# Side-chain swaps in a nanobody against a Streptomyces anti-sigma factor antagonist

A loop phenylalanine marks the binding site on the target, an anti-sigma factor antagonist from Streptomyces. Much of the remaining site is helical, mixing leucines and valines with arginine and other polar residues. The binder is a 123-residue nanobody. All structures and effects on binding come from computation, and none from experiment.

Target sequence: MTADEELDTSRPAPSVLAPAGELDMDSIGPLTAEIETALARHNSVVLDASNISFGDSMFLRLVLSTHNQGDLRIAAPSPAVTRLFRVVGADTVLRIYPTLNDALAA

Starting binder sequence: EVQLVESGGGLVQPGGSLRLSCAASGFTSSNSIMSWVRQAPGKGLEWIGRIVLDILFIYNPSLKSLVTISRDNSKNTLYLQMNSLRAEDTATYYCARLDIPFYGGSLTTKTYWGQGTTVTVSS

Here is the predicted structure of the unmutated complex.
């Protein structure tokens, strides 16, 4: 238990991950590990994608694999991420929300 | 060199079934974005379905009940199973690879096409 046990406990909040910058083979490792932890704890994760400036096939594979494993919600995707999802058609199956608040309320 | 070779087309009666093949070489199709597309005589291109990284299969909603896309990774080959065929399904069927090269933070796309295989649905 961390120091946050004094916080509002009316219901558990989902894990929110907010990676930044370019996500590719060299940089995807930390996000992958955080997603694995979130899925193991709650079988759910909210990905705030507003600060992701680039994502390649490693990022896309991680997102699609996570979607197949558990409850993945994508919040506020950056223009680069939005275009990637649209071009490949992932936006037709992924749960994408225009704001973090929308994703958390889902 | 990237090559896509479609096969399996031919004449089939209405209500019949046909399985098309797309043999890929020069790349690993399970690490790619692959599509089946058709073009009826005198018509534009119509997307049938897309396979993203061997993970996500997306179908044209108007064709979803009639087609199934599958892959045999040991043969680097895609398949399009078509059932309950109708005259309007007469077309040249193409396999395509979507290449998404990264250029200075911009997403640029290029599509590689096979030669096509012709399906004729007629009595």
């Amino acid at each position: 238990m961390t120091a946050d046990e004094e916080l509002d406990t009316s219901r558990p909040a989902p894990s929110v991950l907010a990676p930044a910058g370019e996500l590719d083979m060299d940089s995807i490792g930390p996000l992958t590990a955080e997603i694995e932890t979130a899925l193991a704890r709650h079988n759910s994760v909210v990905l705030d994608a507003s600060n992701i400036s680039f994502g390649d096939s490693m990022f896309l594979r991680l997102v699609l694999s996570t979607h197949n494993q558990g409850d993945l919600r994508i919040a506020a995707p950056s223009p680069a991420v939005t275009r990637l999802f649209r071009v490949v058609g992932a936006d037709t199956v992924l749960r994408i929300y225009p704001t973090l608040n929308d994703a958390l309320a889902a | 060199e990237v090559q896509l070779v479609e096969s399996g087309g031919g004449l089939v009666q209405p209500g019949g079934s046909l399985r098309l093949s797309c043999a890929a070489s020069g790349f690993t199709s399970s690490n790619s974005i692959m599509s089946w597309v058709r073009q009826a005589p005198g018509k534009g291109l119509e997307w049938i379905g897309r396979i993203v990284l061997d993970i996500l299969f997306i179908y044209n909603p108007s064709l979803k009940s009639l087609v199934t896309i599958s892959r045999d990774n040991s043969k680097n080959t895609l398949y399009l199973q078509m059932n309950s065929l109708r005259a309007e399904d007469t077309a040249t069927y193409y396999c395509a690879r979507l290449d998404i090269p990264f250029y200075g933070g911009s997403l640029t796309t290029k599509t590689y096409w096979g030669q096509g295989t012709t399906v004729t649905v007629s009595s």

Numbering is sequential along each chain and follows no antibody scheme. Each mutant is built on and compared with the working design, the best binder up to that point.

(1) R50→H is likely, relative to the starting design, to be detrimental to binding. In the binder's CDR2, R50 hydrogen-bonds to the backbone of target V87, whereas histidine bonds to the backbone of target V88 and rests against that residue. The new contacts apparently do not make up for arginine's reach or charge, and R50 stays.

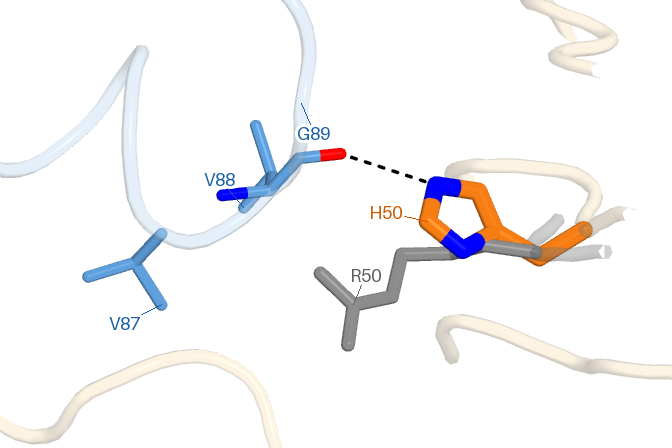
R50→H near target V87, V88 and G89, with the old side chain gray, the new one orange and target residues blue. Dashes in these pictures mark polar contacts in a single prediction; the discussion ignores those that don't recur across predictions.

(2) The predicted consequence of L56→K is greatly weakened binding. Binder L56, also in CDR2, lies against target L64, A90 and V93, while the lysine mutant cannot be placed with confidence. A charge on this nonpolar patch is a plausible cause, and leucine is retained.

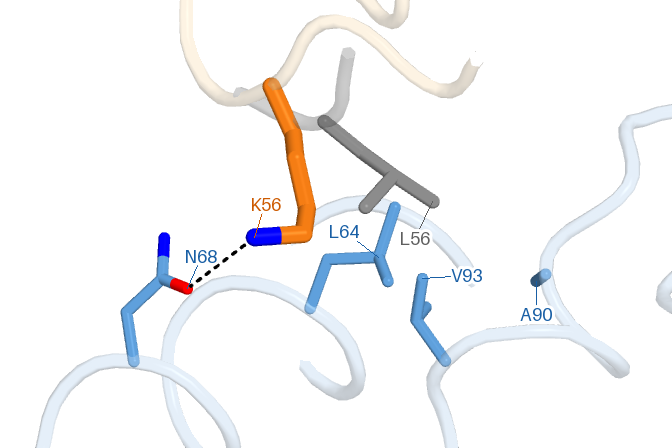
L56→K with target L64, N68, A90 and V93.

(3) V52→F/L107→I is expected to lower affinity. Binder V52 touches target L60, L64 and V88, and phenylalanine loses V88. In CDR3, L107 meets target R83, L84 and V87, but isoleucine finds no stable partner. Binder Y103 gains target F54, while binder L53 and I55 lose target L60 and R61, respectively. This mutant cannot separate the two swaps, and neither is kept.

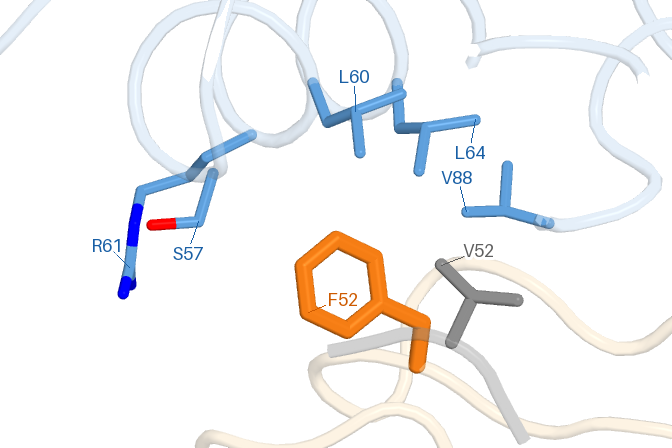
V52→F among target S57, L60, R61, L64 and V88.

(4) Should the binder carry P101→I, its predicted affinity rises sharply. The CDR3 proline has no lasting contact, whereas isoleucine sits against target F54. Binder I100 also gains target V87 and V88, and binder F102 gains target I52, although binder V52 loses target L60. Replacing proline may both add nonpolar contact and free the loop to settle. This mutant becomes the working design.

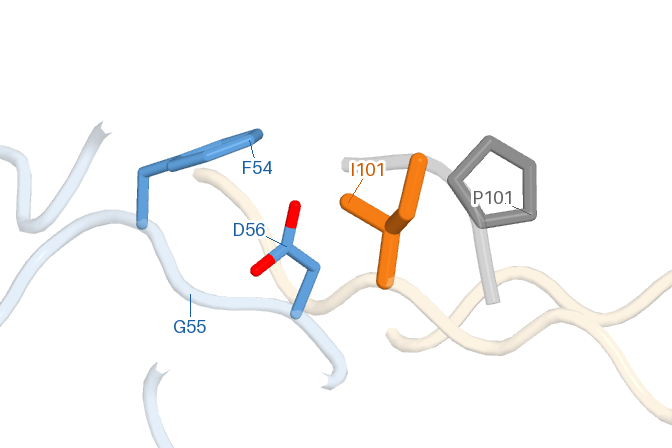
P101→I near target F54, G55 and D56, with the old binder overlaid on the new pose.

(5) For modelled binding, L107→I alone is inconsequential. Both isomers contact target R83 and L84, and binder I101 picks up target D56. This tolerance hints that V52→F is the costly swap in mutant 3, although the backgrounds differ. The working design is unchanged.

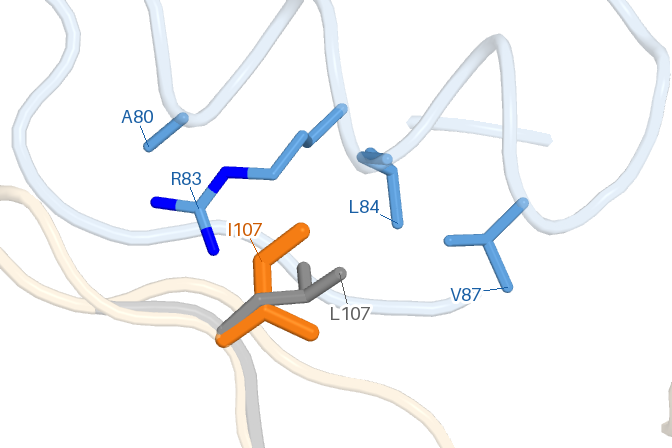
L107→I beside target A80, R83, L84 and V87.

(6) The model output for N31→D is essentially unaltered binding. In CDR1, a hydrogen bond to target R61 becomes a salt bridge. The cost of stripping water from the charges may offset their attraction, and the swap is not carried forward.

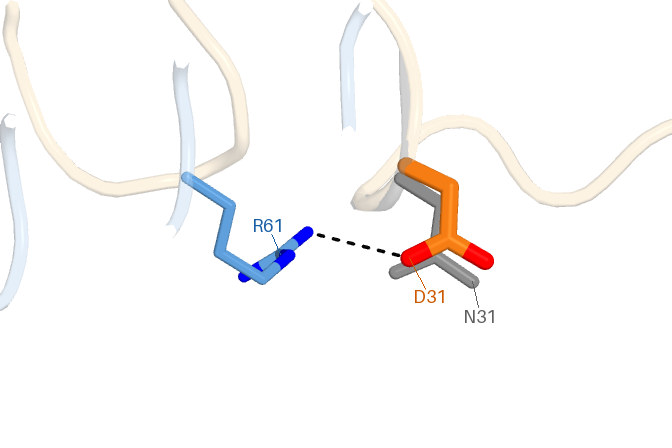
N31→D with target R61.

(7) L56→Y is likely, relative to the working design, to be strongly detrimental to binding. Leucine here contacts target V93. Tyrosine keeps that contact, adds target L64 and N68, and hydrogen-bonds to N68, while binder I100 loses target V88. The larger ring may disturb the wider fit despite its extra contacts. Leucine remains.

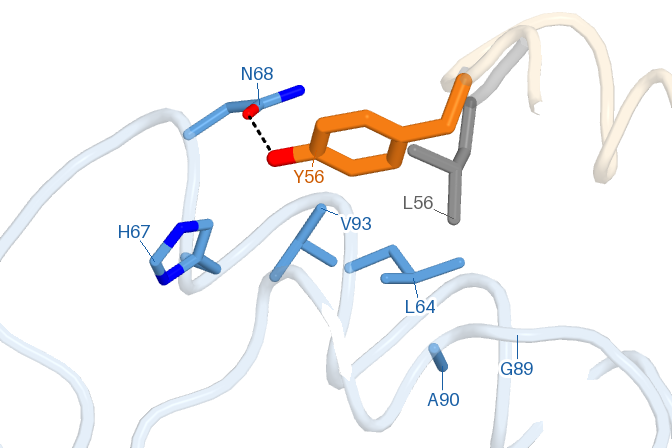
L56→Y among target L64, H67, N68, A90 and V93.

(8) The computed consequence of I58→F is preserved binding. Either side chain lies against G89 in a target loop. Binder N31 gains a backbone hydrogen bond with target S57, while binder R50, V52 and I55 lose target V88, L64 and R61, respectively. The changes appear to balance, and I58 stays.

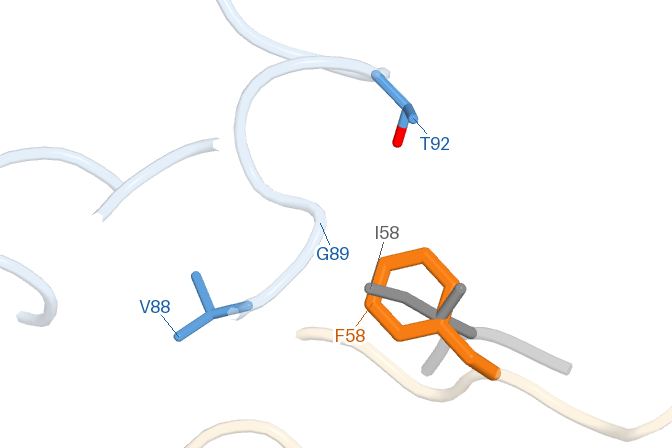
I58→F near target V88, G89 and T92.

(9) F102→L is expected to reduce affinity. Binder F102 contacts target I52, S53, F54, G55, F59, A80, V81 and L84. Leucine preserves the main-chain hydrogen bond with target G55 but no longer reaches I52, F59 or L84. Binder I100 also loses target V87 and V88, though binder L107 gains a backbone hydrogen bond with target R83. The aromatic ring probably fills this largely nonpolar space better, and it is retained.

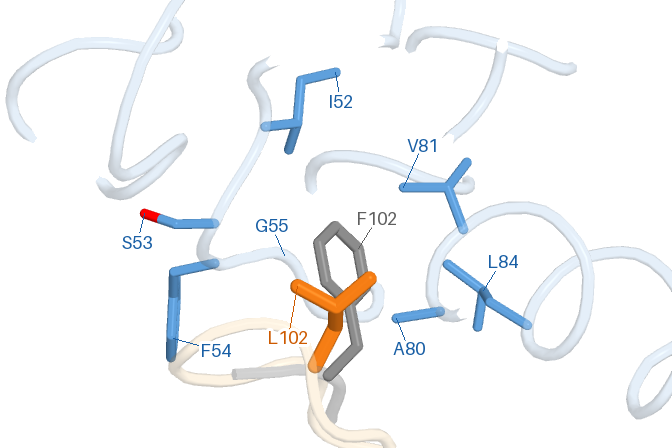
F102→L among target I52, F54, G55, V81 and L84.

(10) With G104→I in the binder, predicted affinity rises. Glycine's main-chain hydrogen bond with target S53 disappears, and isoleucine only grazes target E22, but the binder shifts position. Binder L53 and I55 gain backbone hydrogen bonds with target R61 and N68, respectively, and binder I58 moves from target G89 to V93. Binder R50 loosens from target V88, and binder I100 leaves target L84. The benefit seems to come from this repositioning, and the mutant becomes the working design.

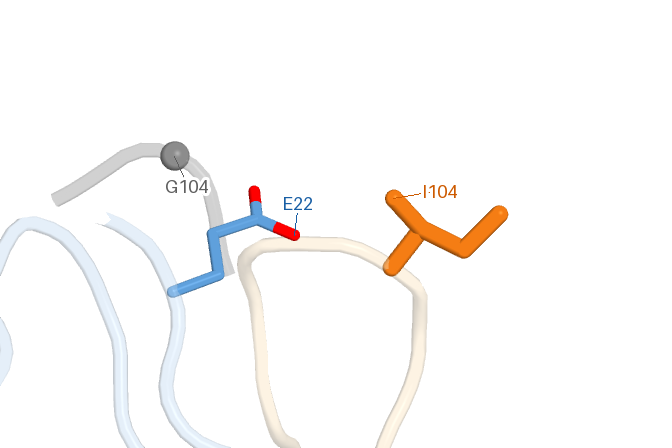
G104→I near target E22, with the old binder overlaid on the new pose.

(11) For predicted binding, I55→M is harmful. Methionine keeps contact with target R61 and L64 and adds S65, but the backbone hydrogen bond with target N68 is lost, as is that between binder L53 and target R61. New packing of binder L56 on target A90 and binder I58 on target G89 apparently fails to compensate. I55 is kept.

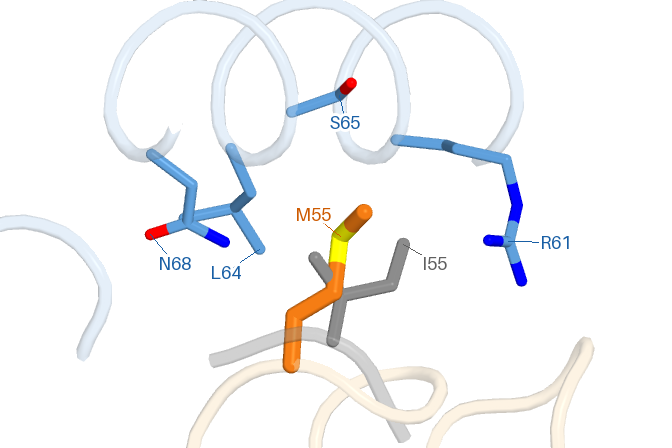
I55→M beside target R61, L64, S65 and N68.

(12) The model output for R50→L is severely impaired binding. Arginine now only brushes target V88 and G89, while leucine presses against V88. Binder V52 loses target V88, binder I55 loses its bond to target N68, and binder I58 returns from target V93 to G89. Binder I100 and I101 gain target L84 and F54, respectively. Arginine may support the seating of CDR2, since its own light contacts do not explain so large an effect. It stays in place.

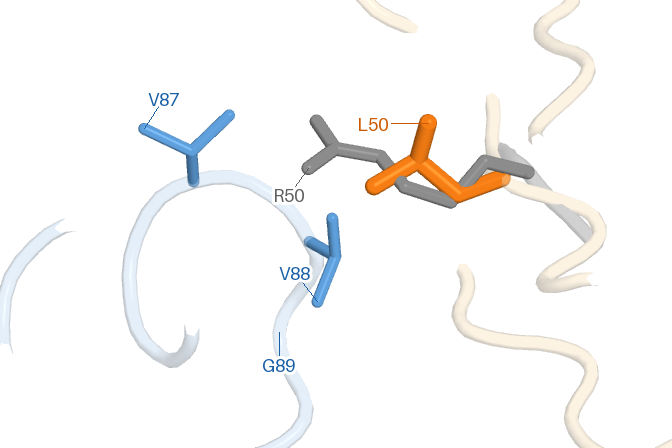
R50→L near target V87, V88 and G89, with the old binder overlaid on the new pose.

(13) S106→N is likely to be neutral for binding relative to the working design. Serine skims target F54 and R83, and asparagine forms a hydrogen bond to R83. That bond may merely replace one to water, and the swap is not adopted.

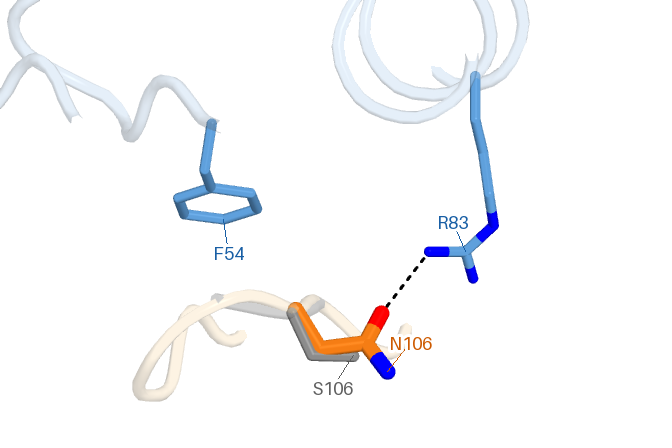
S106→N with target F54 and R83.

(14) The predicted consequence of S106→M is much the same binding. Methionine makes only glancing contact with target F54 and none with R83, so its added nonpolar surface seems to go unused. Serine is retained.

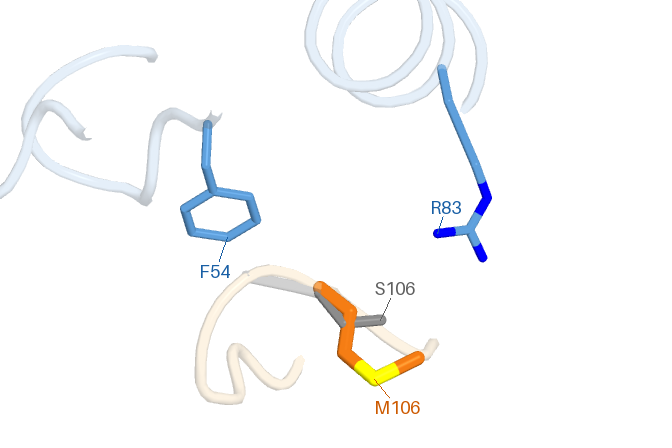
S106→M with target F54 and R83.

(15) R50→L/G105→L is expected to lower affinity greatly. Binder L50 again settles on target V88, and position 105 trades faint contact with target E22 and F54 for faint contact with A80. The pose shifts, with the same gains as in mutant 12, while binder I33 and V52 lose target V88 and binder I55 loses its bond to target N68. R50→L alone could account for the result, leaving the effect of G105→L unresolved. Neither is kept.

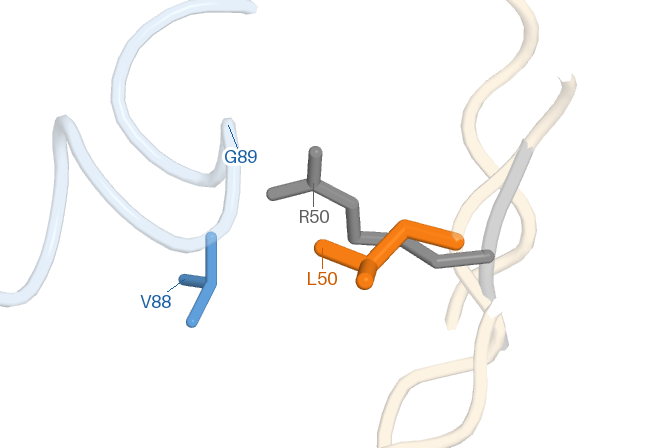
R50→L near target V88 and G89, with the old binder overlaid on the new pose.

(16) Should the binder carry I100→L/L107→Y, its computed affinity rises. Position 100 stays in light contact with target L60 and V88 and now also brushes V87. Tyrosine at 107 keeps target L84 but gives up leucine's packing and backbone hydrogen bond with target R83. These contacts do not explain the gain, and neither swap can be credited alone. Both enter the working design.

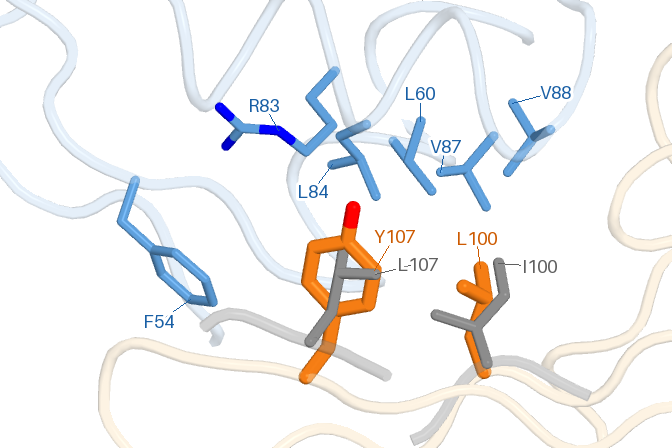
I100→L/L107→Y with target F54, L60, R83, L84, V87 and V88.

The best design overall is mutant 16, which carries I100→L/P101→I/G104→I/L107→Y, all in CDR3. It is predicted to bind far better than the starting design, and its interface is modelled with confidence.

Final binder sequence: EVQLVESGGGLVQPGGSLRLSCAASGFTSSNSIMSWVRQAPGKGLEWIGRIVLDILFIYNPSLKSLVTISRDNSKNTLYLQMNSLRAEDTATYYCARLDLIFYIGSYTTKTYWGQGTTVTVSS

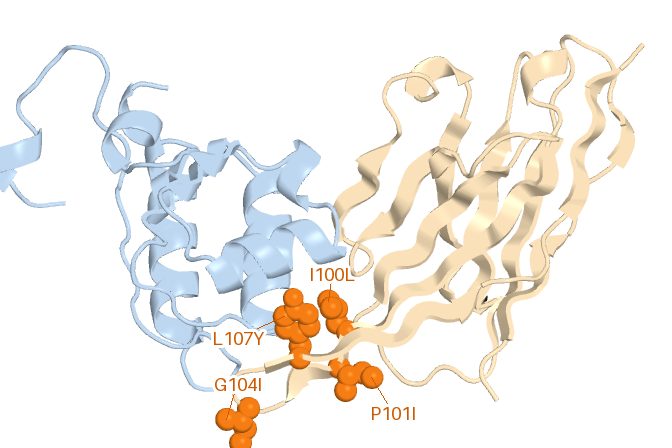
The final complex, with the target pale blue, the binder pale orange and side chains that differ from the start as orange spheres.

Against this target, the predictions favor nonpolar side chains over the helices, supported by hydrogen bonds. Binder I33, V52, L53, I55, L56 and I58 together cover target L60, L64, V88 and V93. Binder S30, N31 and L53 hydrogen-bond with target R61, and binder I55 with target N68. In CDR3, L98 meets target V87, Y107 meets target L84, and F102, where the aromatic ring is preferred to leucine, spans target F54, D56, S57 and L84.

The predictions also favor isoleucine at binder positions 101 and 104, and leucine at 100 together with Y107. Positions 100, 101 and 104 lack firm contacts in the final model and may act through loop shape. Arginine is preferred at binder position 50, leucine at 56 and isoleucine at 55, while the swaps tried at 31, 58 and 106 make little difference. The binder side chains to avoid, on these predictions, are histidine or leucine at 50, lysine or tyrosine at 56, methionine at 55, leucine at 102 and probably phenylalanine at 52.